Q: The target is muconolactone Delta-isomerase: MEFLVRTVNNLPPDTPPERREELRRAERARARELREAGILKRLWRVPGTTGTVGLYEAADATELHDALASLPMFPWMTITVEPLATHPQEREA

The starting antibody Fv, numbered sequentially along its heavy (H:) and light (L:) chains, is: VH: QVQLVQSGAEVKKPGASVKVSCKASGYTFTRYDIHWVRQAPGQGLEWMGYIFAKSGKTSYHQNFKDRVTMTRDTSISTAYMELSRLRSDDTAVYYCARGFVPAGKLGGLAIWGQGTTVTVSS VL: DIVMSQSPSSLSASVGDRVTITCKSSQSFDESFLARRYLAWYQQKPGKSPKLLIYWASNRASGVPDRFSGSGSGTDFTLTISSLQPEDFATYYCQQSFKGITFGQGTKLEIK

In silico complex, binder last:
């Protein structure tokens, strides 16, 4: 099942630079694990913002939530989720 | 319902091998690591290693690296742990356990099998 | 290996008591801001599989009563049972997952 996931990162601007870099490094490492598992399919930057759009594949909402909650930045993310169904045109051979 | 069901108790002689199975149900088997943890009588928990079910990639603790083999069969959602050249101090209960998060060990080991008693005696 | 040292090794307490078990790692989990994410606690009753109690140092697993709490940072972590119940008789283990996986040696809790 595929999900379109929109995030905004609200990490406080006064976060010490060394903590910010530690969080970014840990976030990249965890995202790589999710890509290797086939859960995180693709990421986009929303131009001019701290926002991202991600395409995720998970068996259900619980598996998706567990993946998102495992991201180091999760406590500072505002997240919206749009579940996606197969469009009839995509089933045509 | 998420569960891990292990094969039954084994009695082995020193020098033999044992292969314990761990059948998963209720979740997407290929998304998670399966870990193996053993517990000798009256002792604590000892981590042996893990296998990532999708790729079959393994990581073994140094103490078992030369004697343990972890495998899986994704068609039947089953993981296996084989320990060779058994000694009397390998007598223990062997557990399989699934990670809390997909593709990682963050948050610990959320789901445990019932355990398989392996007895090694002459 | 990172050694996880639990204290005490065993204790006896009465129903209703507040119990604290500590776990100390032999080294810091790298860049201590994330250290809590690598620490978990388990309960094991005789003849049973371990049960995850606490993940990420302070989050209760599903179905775990709120009398169980975890805290700590750096190298020092604690599990607290705020009001001990008869069903809490068990052995408790901490576990790190920063570098491989290592369990503490266990704390056996006996009810008087």

A: All structures and binding effects here are computed estimates that only experiments could confirm.

Q: What does glycine in place of L:Ser32 do?

A: Predicted affinity is essentially unchanged, so the starting design remains the incumbent. Serine only grazes target Glu22, and glycine grazes target Arg19, suggesting that this side chain contributes little.

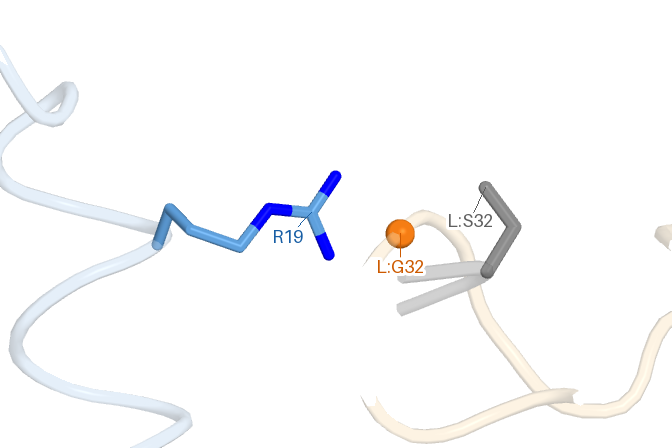
Glycine (orange) in place of L:Ser32 (gray), with target Arg19 (blue). Dashes in these pictures mark polar contacts in a single prediction; some don't hold up in repeat predictions, and the text doesn't count them.

Q: What about tyrosine in place of H:Arg31, with histidine in place of L:Arg37?

A: That ranks far worse. H:Arg31 forms a salt bridge with target Glu63, and L:Arg37 hydrogen-bonds to the backbone of target Ser70. Losing either could matter, but the variant has no reliable pose to inspect.

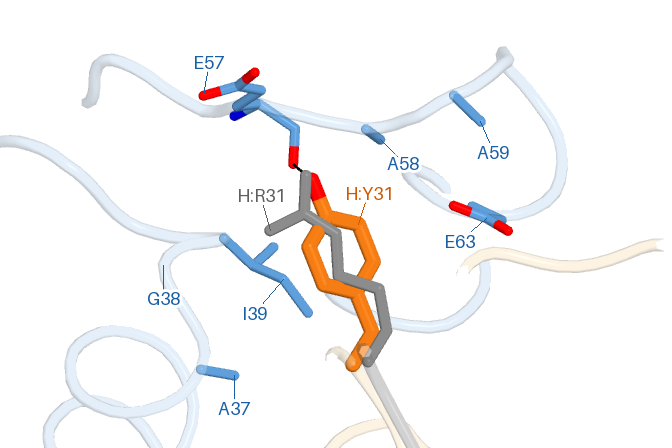
Tyrosine in place of H:Arg31, with target Gly38, Ile39 and Glu63.

Q: And leucine in place of H:Pro102, with glutamine in place of L:Trp56?

A: Predicted affinity decreases. The proline rests against target Ile39 while its backbone hydrogen-bonds to target Arg30, and the tryptophan covers target Ala69 and Ser70. The new arrangement is uncertain, though both rings may supply a shape that flexible side chains lack.

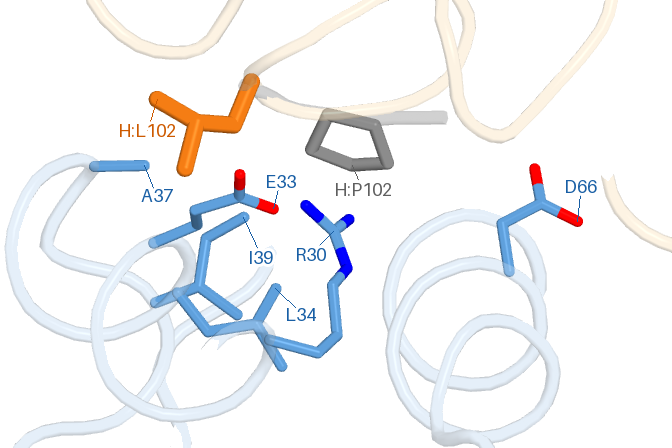
Leucine in place of H:Pro102, with target Arg30 and Ile39.

Q: How does leucine in place of H:Lys54 fare alongside tyrosine in place of L:Arg37?

A: It ranks worse. The lysine only skims target Glu36, Ala37 and Gly38, so the arginine's lost hydrogen bond is a plausible cause. However, the substitutions come together and their contacts are unresolved.

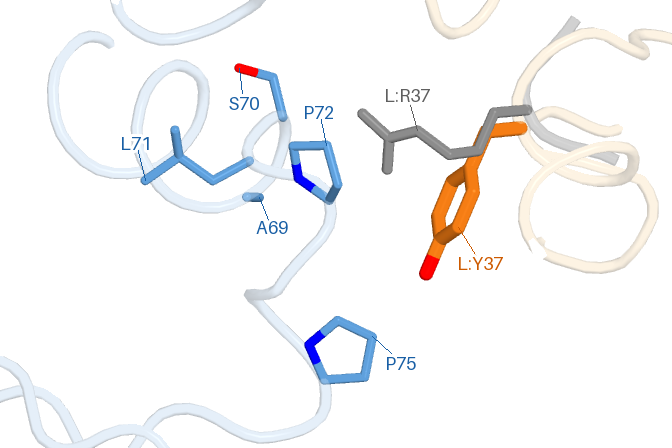
Tyrosine in place of L:Arg37, with target Ser70 and Pro72.

Q: What happens with histidine in place of H:Arg31?

A: Predicted affinity increases, making this the incumbent. Histidine keeps the contact with target Ile39, gives up a hydrogen bond to target Gly38, and trades the salt bridge with target Glu63 for packing and a hydrogen bond. The compact ring may let neighbors settle closer, since H:Lys54 now packs against target Ala37, and H:Pro102 against target Asp66 and Ala67.

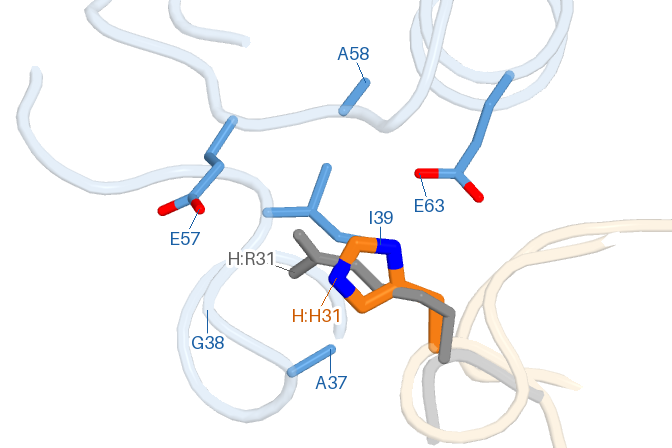
Histidine in place of H:Arg31, with target Ile39 and Glu63.

Q: What about tyrosine in place of both H:His31 and L:Ser32?

A: Predicted affinity is lower. H:Tyr31 still packs against target Ile39 and Glu63, but hydrogen-bonds to the backbone of target Glu57 instead. L:Tyr32 bonds to target Glu22 through its own backbone. Losing histidine's bond to target Glu63 may hurt, although H:Thr28 picks up that partner.

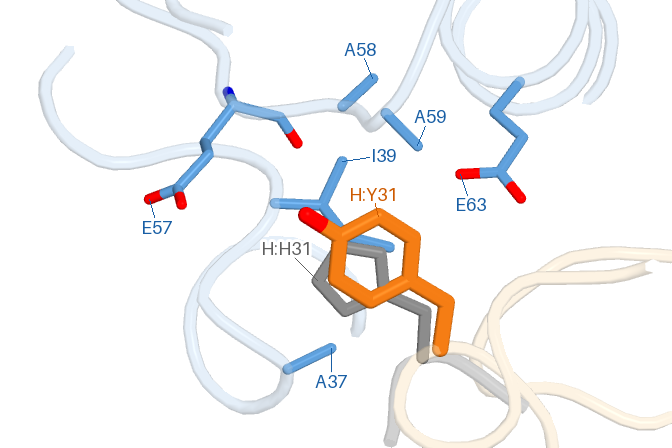
Tyrosine in place of H:His31, with target Ile39, Glu57 and Glu63.

Q: And isoleucine in place of H:Val101, with serine in place of H:Gly104?

A: This design ranks better, and both substitutions carry forward. Isoleucine keeps valine's packing with target Ser70 but loses target Arg30, which serine, like glycine, merely brushes. The benefit may be indirect: H:Tyr32 gains a hydrogen bond and packing with target Glu63, and H:Phe100 meets target Asp66.

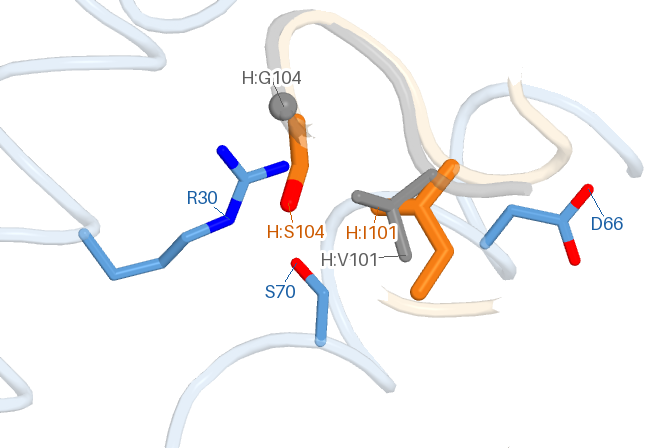
Isoleucine in place of H:Val101 and serine in place of H:Gly104, with target Arg30, Asp66 and Ser70.

Q: What follows from arginine in place of H:Tyr32 and tryptophan in place of H:Ala103?

A: Predicted affinity decreases sharply. Tyrosine's bond to target Glu63 is removed, and tryptophan may crowd the spot where alanine's backbone bonds to target Arg30. No dependable pose emerges to check this.

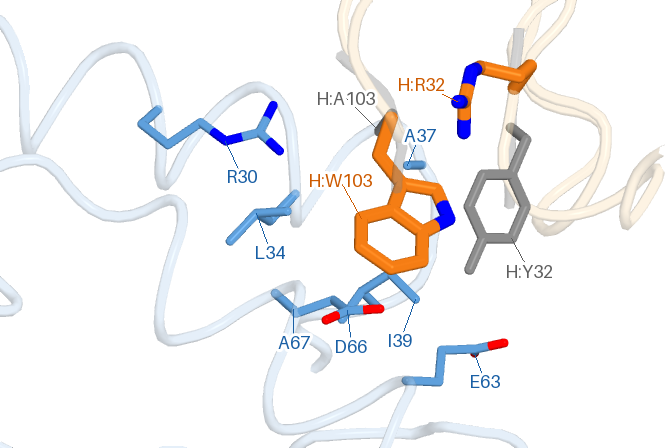
Tryptophan in place of H:Ala103 and arginine in place of H:Tyr32, with target Arg30, Leu34 and Glu63.

Q: How about arginine in place of H:Lys54?

A: It ranks worse. Both residues lie against target Ala37 and hydrogen-bond to its backbone, so the contacts do not explain the difference.

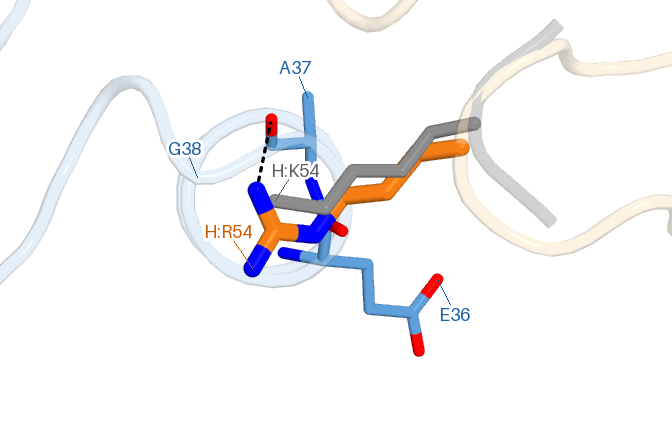
Arginine in place of H:Lys54, with target Glu36, Ala37 and Gly38.

Q: And leucine in place of H:Phe100, with arginine in place of H:Pro102?

A: Predicted affinity is much lower. Both original rings pack against target Asp66, and proline may hold its backbone ready to bond with target Arg30. Arginine could disturb that geometry, but the variant cannot be placed with confidence.

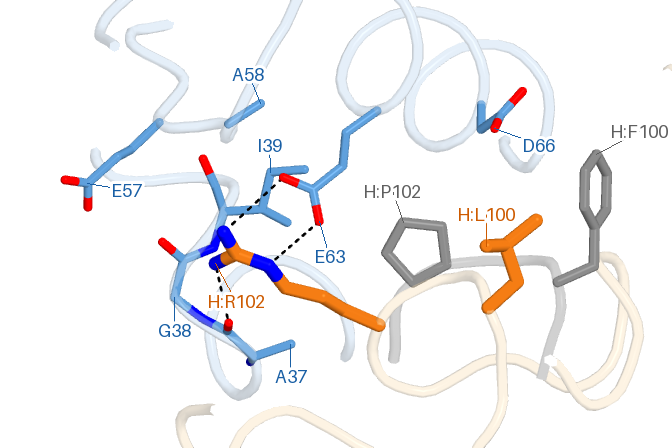
Arginine in place of H:Pro102 and leucine in place of H:Phe100, with target Glu63 and Asp66.

Q: What about arginine in place of H:Lys105, with serine in place of H:Leu106?

A: Predicted affinity is higher, and both join the incumbent. Neither old residue touches the target consistently, nor does serine, while arginine just reaches target Glu33. Charge attraction or a less greasy loop could help, though such sparse contacts settle little.

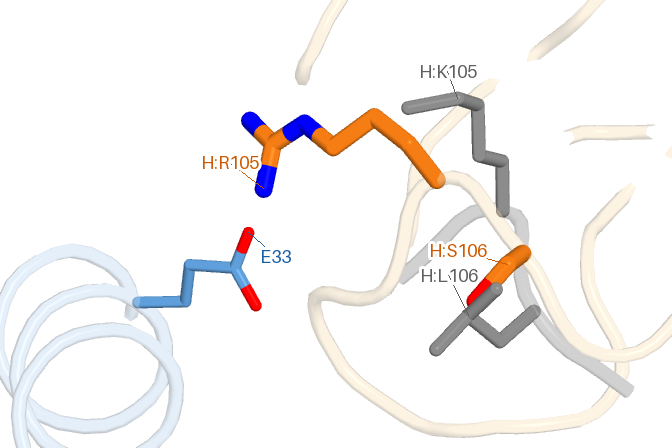
Arginine in place of H:Lys105 and serine in place of H:Leu106, with target Glu33.

Q: What does tryptophan in place of both H:His31 and L:Arg37 do?

A: The design ranks far worse. Histidine hydrogen-bonds to target Glu63, and arginine to the backbone of target Ser70 and Leu71. Bulky indole rings probably cannot reproduce those bonds, though their placement is uncertain.

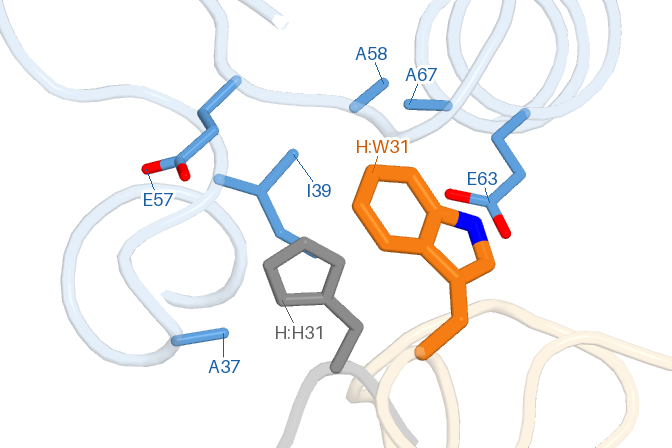
Tryptophan in place of H:His31, with target Ile39 and Glu63.

Q: And asparagine in place of H:Tyr32, with tryptophan in place of H:Ser104?

A: There is a large decrease in predicted affinity. Asparagine may be too short to reach target Glu63 as tyrosine does, and tryptophan too big beside target Arg30. Without a trustworthy pose, both remain conjectures.

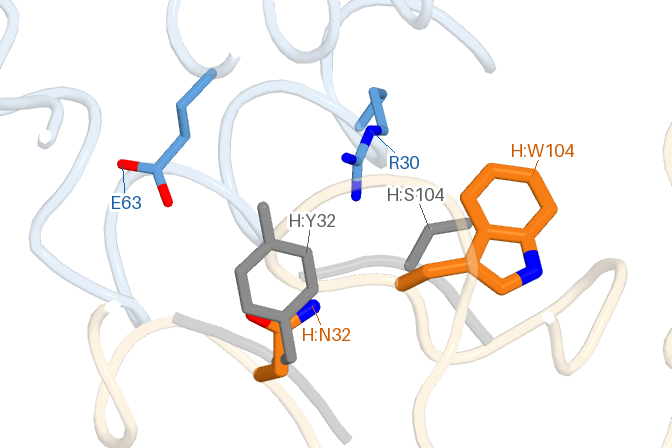
Tryptophan in place of H:Ser104 and asparagine in place of H:Tyr32, with target Arg30 and Glu63.

Q: How does arginine in place of H:Phe52 fare with glutamine in place of L:Phe33?

A: It ranks worse. Arginine gains a salt bridge with target Glu36 but loses packing against target Ala37. Glutamine hydrogen-bonds to target Arg19 but loses packing against target Glu22. The new polar bonds may not repay the cost of shedding water.

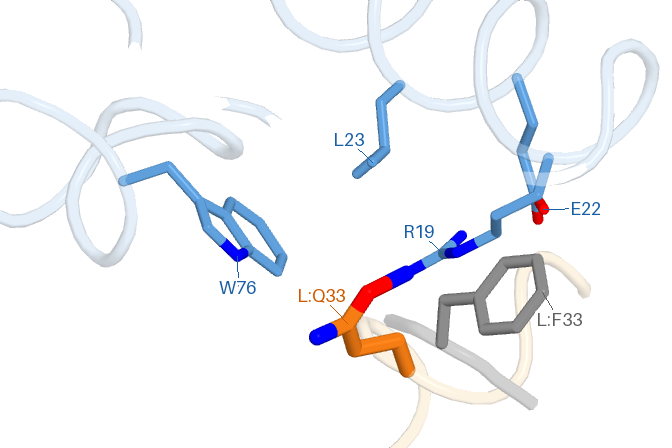
Glutamine in place of L:Phe33, with target Arg19, Glu22, Leu23 and Trp76.

Q: What about phenylalanine in place of H:Ser104?

A: Predicted affinity decreases. The ring packs against target Arg30, which serine hardly reaches, yet the added contact does not help. Together with the tryptophan design, this suggests that bulk here strains the loop.

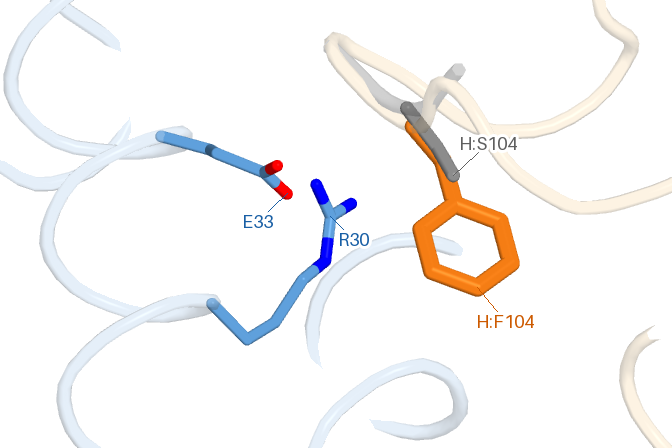
Phenylalanine in place of H:Ser104, with target Arg30 and Glu33.

Q: And leucine in place of H:Phe52?

A: Predicted affinity increases, and this becomes the incumbent. Phenylalanine packs against target Glu36 and Ala37, whereas leucine only grazes the former. Meanwhile H:Pro102 gains packing with target Glu63, so the smaller side chain may let the heavy chain seat better.

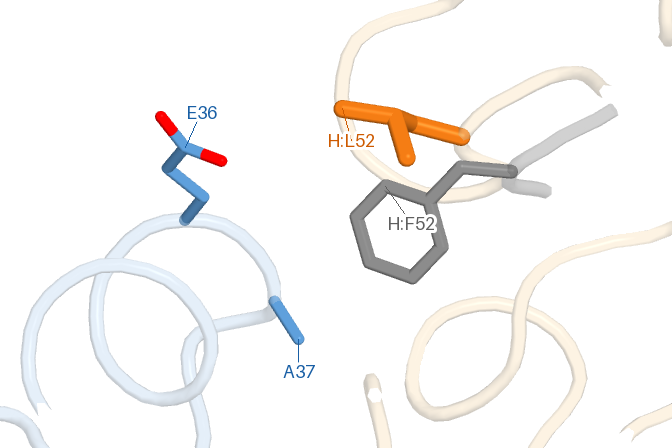
Leucine in place of H:Phe52, with target Glu36 and Ala37.

Q: Which design is best overall?

A: This incumbent, which ranks far better than the start and has a confidently predicted interface. It carries H:His31, H:Leu52, H:Ile101, H:Ser104, H:Arg105 and H:Ser106: VH: QVQLVQSGAEVKKPGASVKVSCKASGYTFTHYDIHWVRQAPGQGLEWMGYILAKSGKTSYHQNFKDRVTMTRDTSISTAYMELSRLRSDDTAVYYCARGFIPASRSGGLAIWGQGTTVTVSS VL: DIVMSQSPSSLSASVGDRVTITCKSSQSFDESFLARRYLAWYQQKPGKSPKLLIYWASNRASGVPDRFSGSGSGTDFTLTISSLQPEDFATYYCQQSFKGITFGQGTKLEIK

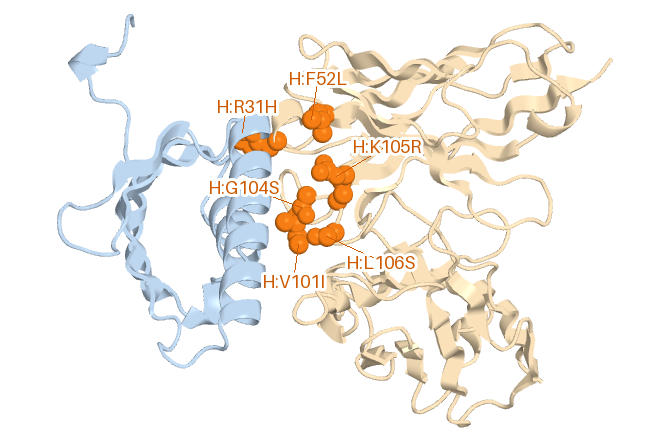
The final complex, with the target pale blue, the binder pale orange and substituted side chains as orange spheres.

Q: What does this target want from a binder?

A: The predictions favor hydrogen-bonding rings, H:His31 and H:Tyr32, at target Glu63, and compact H:Pro102 and H:Ala103, whose backbones bond to target Arg30. They favor arginine's reach too: L:Arg37 bonds to the backbone of target Ser70 and Leu71, and H:Arg105 ends up in a salt bridge with target Glu33. Aromatic packing comes from L:Phe33 against target Arg19, Leu23 and Trp76, and from L:Trp56 against target Ser70. Near target Glu36, H:Leu52 and H:Lys54 are preferred.

They disfavor bulky rings in place of H:Ser104 and arginine in place of H:Lys54. Larger rings in place of H:His31, and replacing H:Tyr32, H:Pro102 or L:Arg37, also look best avoided, although that evidence comes only from paired substitutions.